# Fitting a nanobody to a bacterial integron cassette protein

How does a binder cover greasy side chains when charged ones sit right beside them? This site, on a bacterial integron gene cassette protein, mixes lysines and acidic residues with leucine, isoleucine and valine across a helix, a strand and nearby loops. Burying the hydrophobic groups pays, but pulling a charge out of water is costly unless it finds a partner.

Nothing here rests on binding measurements: every structure and outcome is a computed prediction.

Target sequence: MLRKGPYLKKEWCIQVLENALRSEPQEGNRYRFWGPIVELEGRILRVITLEDKVTIHNAFPDRGFKP

Starting nanobody: DVQLVESGGGLVQAGGSLRVSCAASGRTLSLFIIGWFRQAPGKEREFVAAISWSSGSTYYADSVKGRFTISRDSAKNTVYLQMNSLKPEDTAVYYCAADVLIGGSVSRNPDDWLYWGQGTQVTVSS

In silico complex, binder last:
Amino acid sequence: MLRKGPYLKKEWCIQVLENALRSEPQEGNRYRFWGPIVELEGRILRVITLEDKVTIHNAFPDRGFKP
Amino acid sequence: DVQLVESGGGLVQAGGSLRVSCAASGRTLSLFIIGWFRQAPGKEREFVAAISWSSGSTYYADSVKGRFTISRDSAKNTVYLQMNSLKPEDTAVYYCAADVLIGGSVSRNPDDWLYWGQGTQVTVSS
Repeated sequence: MLRKGPYLKKEWCIQVLENALRSEPQEGNRYRFWGPIVELEGRILRVITLEDKVTIHNAFPDRGFKP
Repeated sequence: DVQLVESGGGLVQAGGSLRVSCAASGRTLSLFIIGWFRQAPGKEREFVAAISWSSGSTYYADSVKGRFTISRDSAKNTVYLQMNSLKPEDTAVYYCAADVLIGGSVSRNPDDWLYWGQGTQVTVSS
């Protein structure tokens, strides 16, 4: 389930999955994607999907992201 | 945004069949689950059926299992709901909706779904 926060929205996860700056596999047969969110002044969101690359597992801001 | 346009609603006699269509556009459809909700007068909007665009996996409300079939046509970016053995209690406005999969389950709460069509009226006469 996507975590609720004052600044997280499903729309932002969709933006990241459509236009990721980087993506890579991670443990547990999952994938992680990074992309900027304009509404958050360019802040990077990390989106994690299941192995299908479309089912959202988790998402959160990632201040440490380097392209 | 996903644009959703329903068509195919109408009047049909009980026991009859009807197919409604939902044309979808505007975003990468493979990220979405597309489904149908319905709302009868004086009732809350209720889940009917859904299909994952990418996998083709289908989901049905218990009240329609065995009678309704959801499908998709990737070439036409269209989702269909084939409704057989219609009953007067199936009378409702049928809405196409789109959402994303979270955690491997489909939400049946209409408030969780992101994009909505305008609806098409289905009326089943006795």

Numbering runs sequentially along each chain, not by an antibody scheme. Each mutant makes a single change to the current lead, which at first is the starting nanobody.

## 1. Position 112

Does changing aspartate 112 to asparagine make a better or a worse binder?

Result: Neither; predicted binding stays comparable. This CDR3 residue makes a backbone hydrogen bond with target Lys10, and asparagine keeps it. The negative charge appears dispensable here. The lead keeps Asp112.

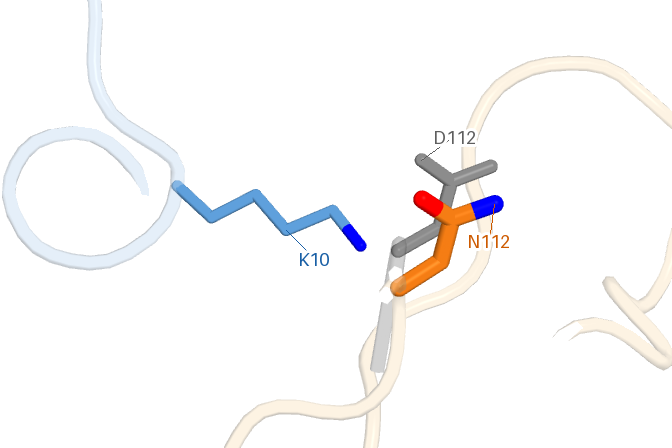
Aspartate 112 to asparagine beside target Lys10, with the old side chain gray, the new one orange and target residues blue. The close-ups each come from a single predicted structure, whose polar contacts are dashed; the text goes by what most predictions agree on, which may be fewer bonds.

## 2. Position 31

Does leucine 31 to serine bring stronger binding than the current lead's?

Result: No, predicted binding weakens sharply. Leu31, in CDR1, rests against target Leu17, Glu18 and Val54. With serine, the complex cannot be modelled reliably. A small polar side chain probably leaves this largely hydrophobic patch uncovered.

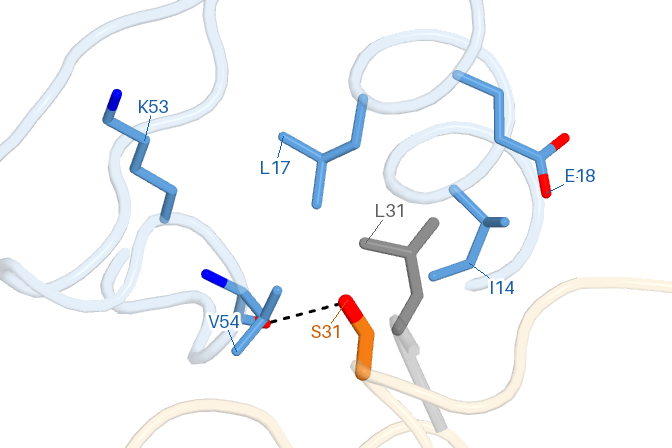
Leucine 31 to serine, with target Ile14, Leu17, Glu18, Lys53 and Val54.

## 3. Position 100

Should valine 100 to histidine go into affinity maturation?

Result: No; it is predicted to undermine binding severely. Val100, in CDR3, nestles among target Lys10, Ile14 and Ile56, spanning helix and strand. The mutant has no dependable placement, plausibly because histidine's ring is too large and polar for that space.

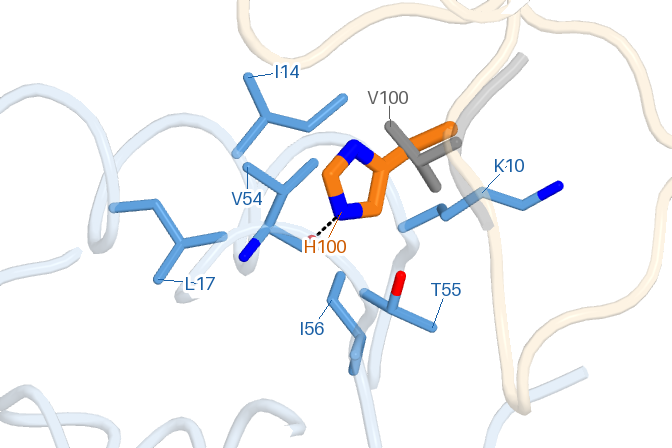
Valine 100 to histidine, with target Lys10, Ile14, Leu17, Val54, Thr55 and Ile56.

## 4. Position 30

Is binding worse or better with serine 30 to isoleucine?

Result: Neither; it is predicted to be about the same. Both side chains only graze target Val54 from CDR1. Extra hydrophobic surface presumably earns little when it stays unburied, and Ser30 remains.

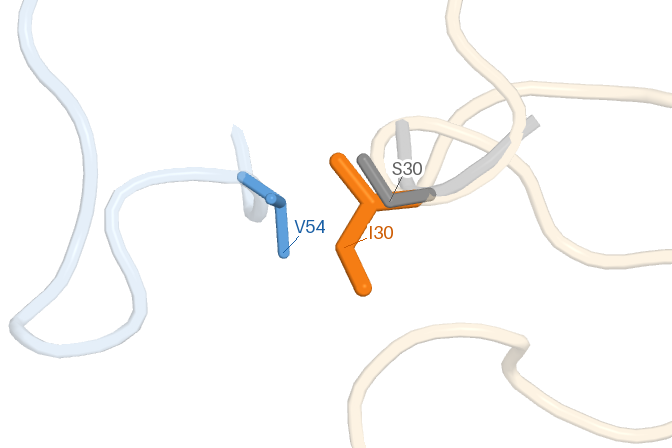
Serine 30 to isoleucine near target Val54.

## 5. Position 103

What does glycine 103 to serine mean for target engagement?

Result: Probably no change, by prediction. Gly103, in CDR3, hydrogen-bonds backbone to backbone with target Ile56. Serine preserves that bond but adds no contact, so the position seems to tolerate a side chain. The lead is unchanged.

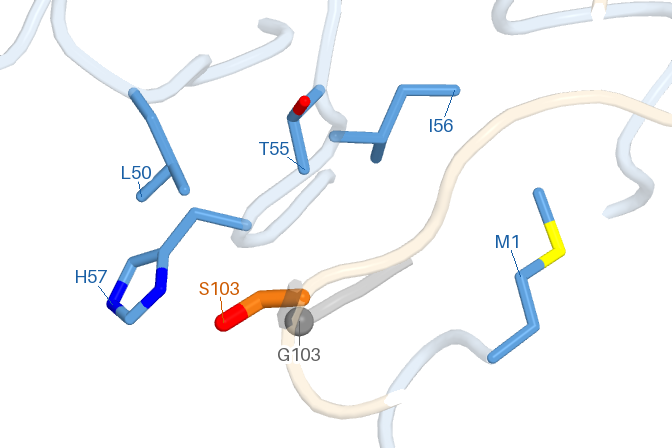
Glycine 103 to serine, with target Met1, Leu50, Thr55, Ile56 and His57.

## 6. Position 30

What does serine 30 to methionine do to the strength of the complex?

Result: Nothing notable is predicted. The longer, flexible methionine still only brushes target Val54, and binder Thr28 loses a hydrogen bond to target Glu18 at no evident cost. Position 30 looks peripheral and stays serine.

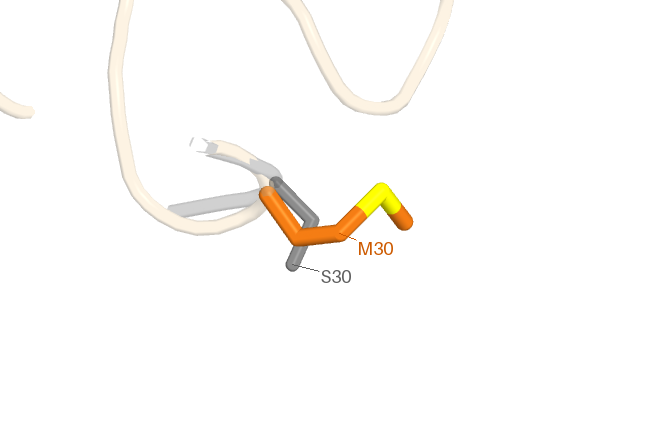
Serine 30 to methionine, with no target residue close enough to be drawn.

## 7. Position 101

Would you judge that leucine 101 to proline makes a better or a worse binder?

Result: A much worse binder, as modelled. Leu101, in CDR3, lies against target Thr55 and shares a backbone hydrogen bond with target Ile56. Proline keeps the bond but loses the packing.

Although binder Ile102 gains contact with target Ile56, binder Arg27 loses its salt bridge to target Glu11, and binder Thr28 its backbone bond to target Glu18. Proline's ring restricts the backbone, so it may distort the loop and shift the whole fit.

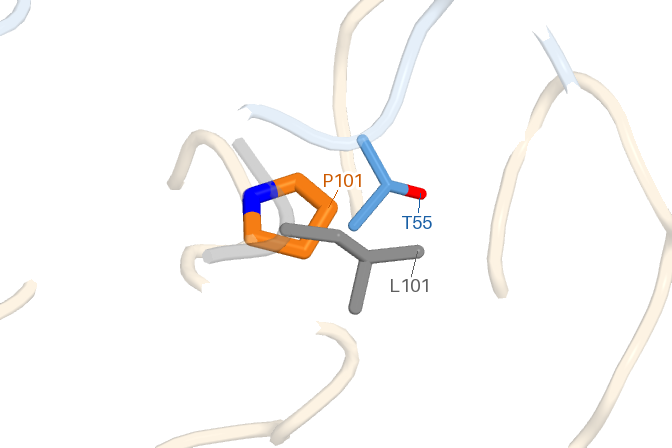
Leucine 101 to proline beside target Thr55.

## 8. Position 99

Does aspartate 99 to valine bind more strongly than the current lead?

Result: No, computed binding is far weaker. Asp99, in CDR3, forms a salt bridge with target Lys10, and valine yields no trustworthy complex. Binder Val100, Ile102 and Leu114 crowd that lysine in the lead, so its charge probably needs a close partner.

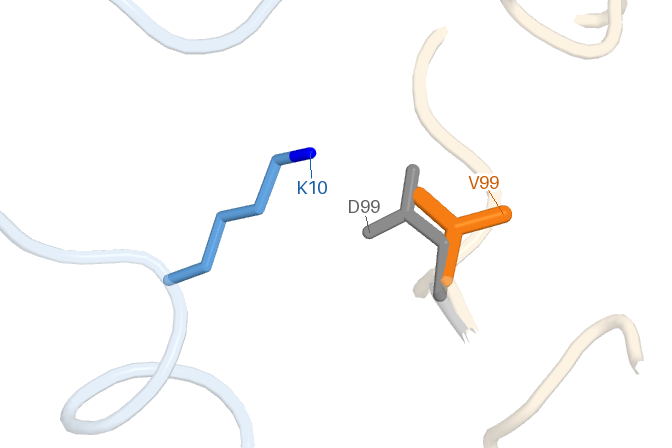
Aspartate 99 to valine, laid onto the earlier design's pose, with target Lys10.

## 9. Position 31

Does leucine 31 to alanine belong in affinity maturation?

Result: No; it seems to damage predicted binding badly. As with serine, no reliable complex emerges. Alanine is nonpolar, so serine's hydroxyl is unlikely to be the whole problem. Both probably lack the bulk to cover target Leu17 and Val54.

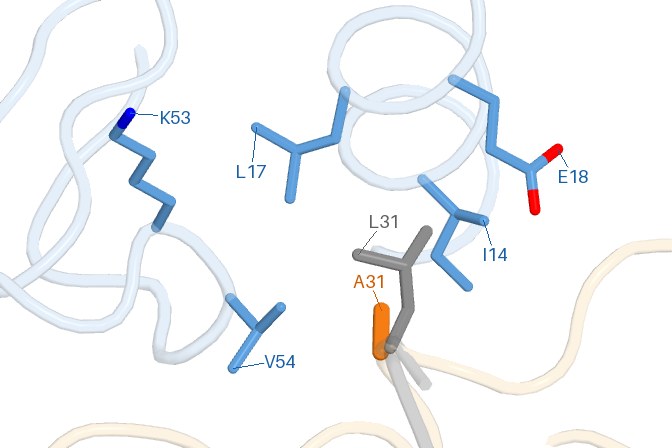
Leucine 31 to alanine, with target Ile14, Leu17, Glu18, Lys53 and Val54.

## 10. Position 28

Is binding worse or better with threonine 28 to asparagine?

Result: Neither; the prediction is essentially unchanged. Thr28, in CDR1, leans on target Glu18 and hydrogen-bonds to it through both backbone and side chain. Asparagine makes only glancing contact, and binder Arg27 leaves target Ile14. These bonds seem to be worth little, perhaps because water can replace them. Thr28 stays.

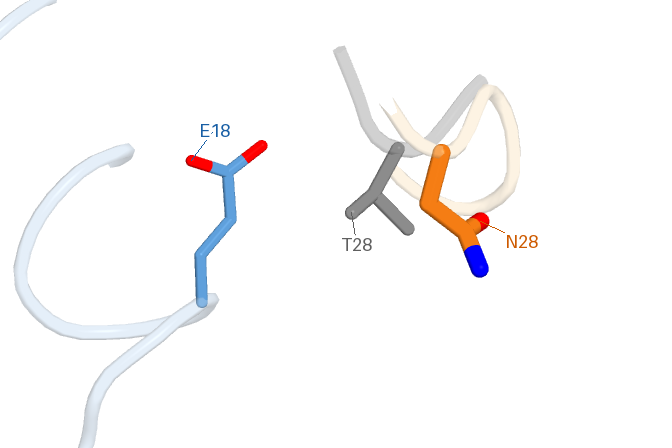
Threonine 28 to asparagine beside target Glu18.

## 11. Position 104

What consequence do you expect from glycine 104 to proline for target engagement?

Result: Probably no change in modelled engagement. Neither residue makes lasting contact with the target. CDR3 apparently accepts proline here, just beyond the stretch that pairs with the target's strand. The lead keeps Gly104.

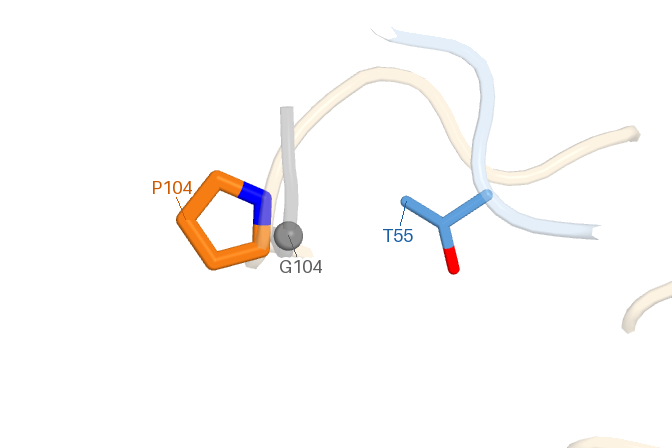
Glycine 104 to proline, with target Thr55.

## 12. Position 114

What does leucine 114 to lysine do to the strength of the complex?

Result: It is predicted to weaken it greatly. Leu114, in CDR3, presses against target Lys10, whose long hydrocarbon stem suits a greasy neighbour. The mutant cannot be placed with confidence. A likely reason is that it sets one positive charge beside another while giving up leucine's packing.

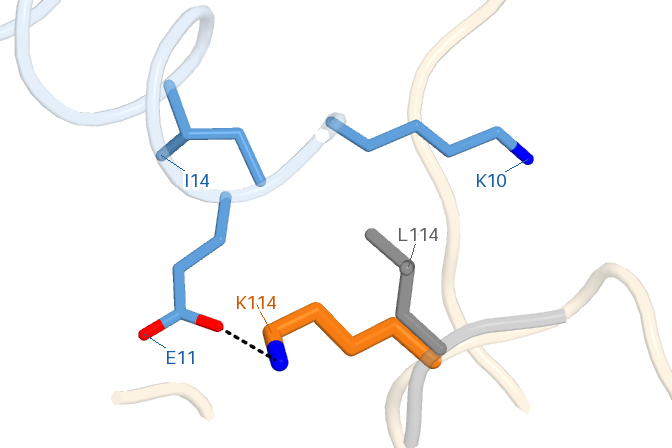
Leucine 114 to lysine, with target Lys10, Glu11 and Ile14.

## 13. Position 31

Does leucine 31 to isoleucine turn this into a better or a worse binder?

Result: A worse binder by prediction, though less drastically than with serine or alanine. Isoleucine keeps target Val54 but trades target Leu17 and Glu18 for Ile14. Binder Arg27 also loses contact with target Ile14, and binder Thr28 its backbone bond to target Glu18. Isoleucine has leucine's size but branches nearer the backbone, so shape appears to matter as well as bulk.

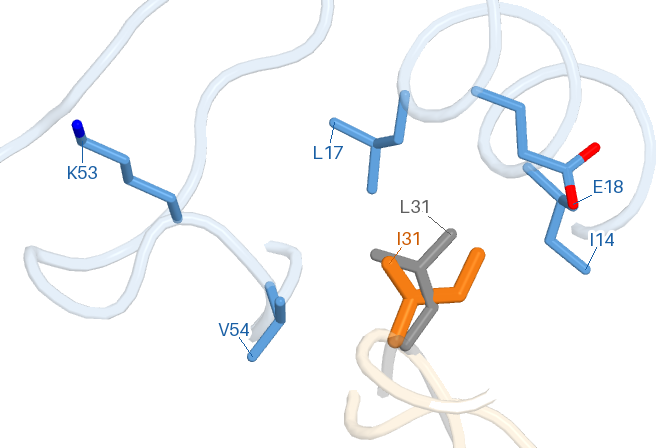
Leucine 31 to isoleucine, with target Ile14, Leu17, Glu18, Lys53 and Val54.

## 14. Position 115

Does tyrosine 115 to arginine bring stronger binding than the current lead's?

Result: Yes, stronger binding is predicted, and this mutant becomes the current lead. At the end of CDR3, tyrosine's hydrogen bond to target Glu11 becomes a salt bridge.

Other contacts rearrange. Binder Arg27 gives up target Glu11, Ile14 and Glu18 and instead hydrogen-bonds to target Asn19. Binder Asp1 gains a backbone bond with target Glu18, and binder Ile102 meets target Ile56. Arg115 may be the better-placed partner for Glu11, though these shifts could also contribute.

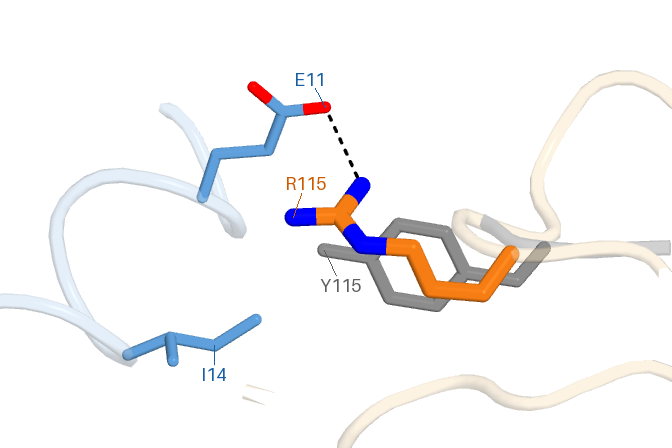
Tyrosine 115 to arginine, with target Glu11 and Ile14.

## 15. Position 99

Should aspartate 99 to glutamine go into affinity maturation?

Result: No; it is expected to undermine binding severely. Glutamine can hydrogen-bond, but it is neutral and longer than aspartate. The salt bridge to target Lys10 is impossible, and no convincing complex forms. Taken with valine, this suggests the position needs negative charge, with polarity alone falling short.

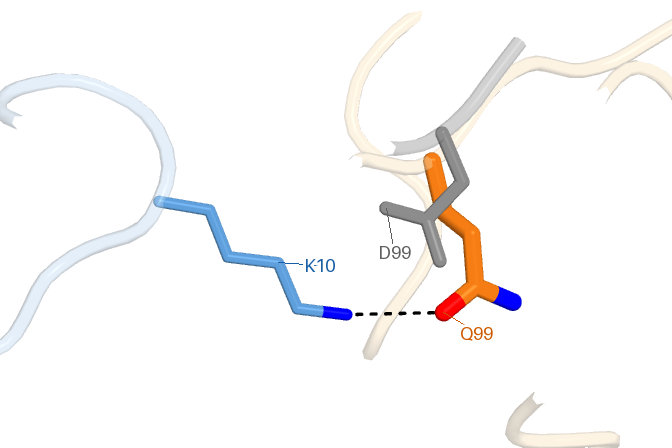
Aspartate 99 to glutamine near target Lys10.

## 16. Position 28

Is binding worse or better with threonine 28 to histidine?

Result: Worse, as computed. In the current lead, Thr28 simply rests against target Glu18. Histidine keeps that contact and adds a hydrogen bond to the glutamate's backbone, while binder Arg27 regains its salt bridge there.

However, binder Leu31 loses contact with target Glu18, and binder Asp1 sits near that like charge. The larger ring may disturb the local fit, but the contacts do not clearly explain the loss.

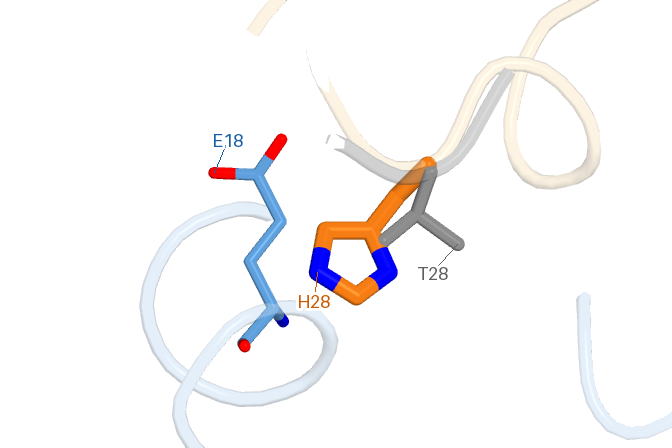
Threonine 28 to histidine beside target Glu18.

## 17. Position 52

How is serine 52 to arginine likely to affect target engagement?

Result: Probably stronger engagement, by prediction, and the change joins Arg115 in the current lead. Binder Ser52, in CDR2, makes no steady contact. Arginine reaches across to form a salt bridge with the target's Asp52 and a hydrogen bond with target Thr55. Its length and charge seem to bring an unused loop into play.

Binder Arg27 also settles against target Glu18, while binder Leu101 leaves target Thr55. Losing that packing is therefore unlikely to explain the earlier Pro101 result by itself.

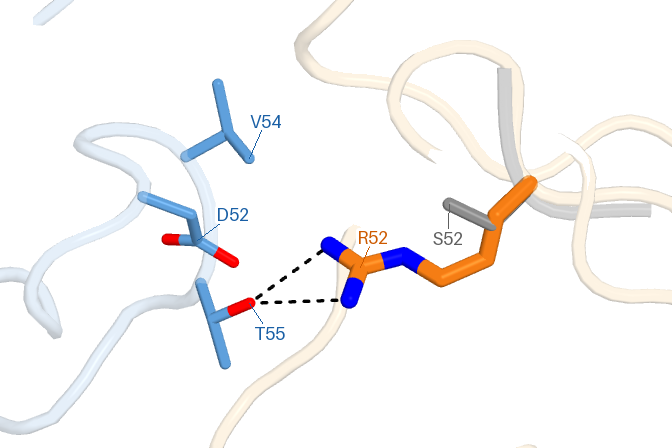
Binder serine 52 to arginine, with target Asp52, Val54 and Thr55.

## 18. Position 103

What does glycine 103 to aspartate do to the strength of the complex?

Result: It is predicted to strengthen it, and this mutant becomes the current lead. The backbone bond to target Ile56 survives. Aspartate adds a salt bridge to target Lys4, and both hydrogen-bonds to and lies against target His57. Serine, tried in an earlier lead, gains none of these, so the carboxylate's charge and reach probably account for the benefit.

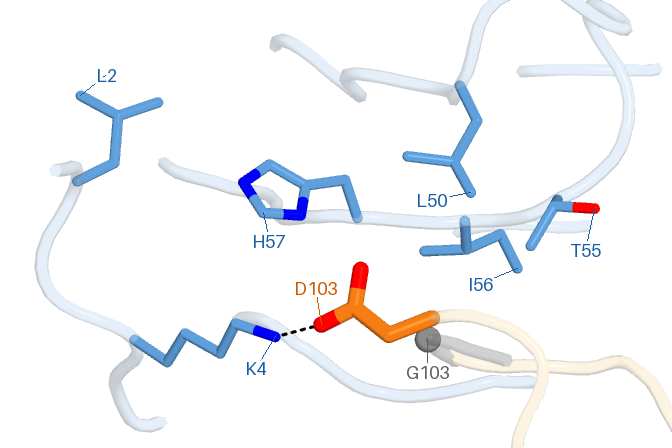
Glycine 103 to aspartate, with target Leu2, Lys4, Leu50, Thr55, Ile56 and His57.

## The resulting design

The best design carries tyrosine 115 to arginine, serine 52 to arginine and glycine 103 to aspartate. It is predicted to bind far better than the starting nanobody, and its interface is modelled with confidence.

Final sequence: DVQLVESGGGLVQAGGSLRVSCAASGRTLSLFIIGWFRQAPGKEREFVAAIRWSSGSTYYADSVKGRFTISRDSAKNTVYLQMNSLKPEDTAVYYCAADVLIDGSVSRNPDDWLRWGQGTQVTVSS

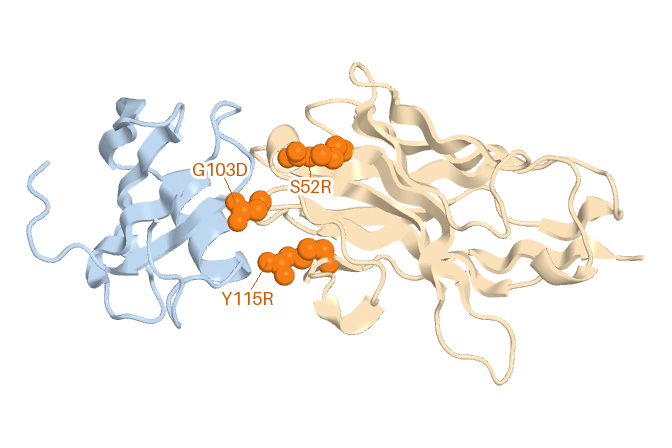
The whole final complex, with the target pale blue, the binder pale orange and the side chains that differ from the start as orange spheres.

## What this target wants

The predictions favor a closely fitted hydrophobic centre: leucine at binder position 31 over target Leu17 and Val54, and compact valine at 100 between target Ile14 and Ile56. Target Lys10 appears to need both an acid at 99 and nonpolar cover from 114. Binder positions 101 and 103 hold the backbone pairing with target Ile56.

Around that centre, the predictions favor opposite charges within reach of each other: binder Arg115 for target Glu11, binder Arg52 for target Asp52, and binder Asp103 for target Lys4 and its neighbour in space, His57.

They disfavor shrinking or reshaping binder Leu31, neutralizing Asp99, and placing histidine at 28 or 100, proline at 101 or lysine at 114. Binder positions 30, 104 and 112 tolerate the changes tried, with no predicted gain.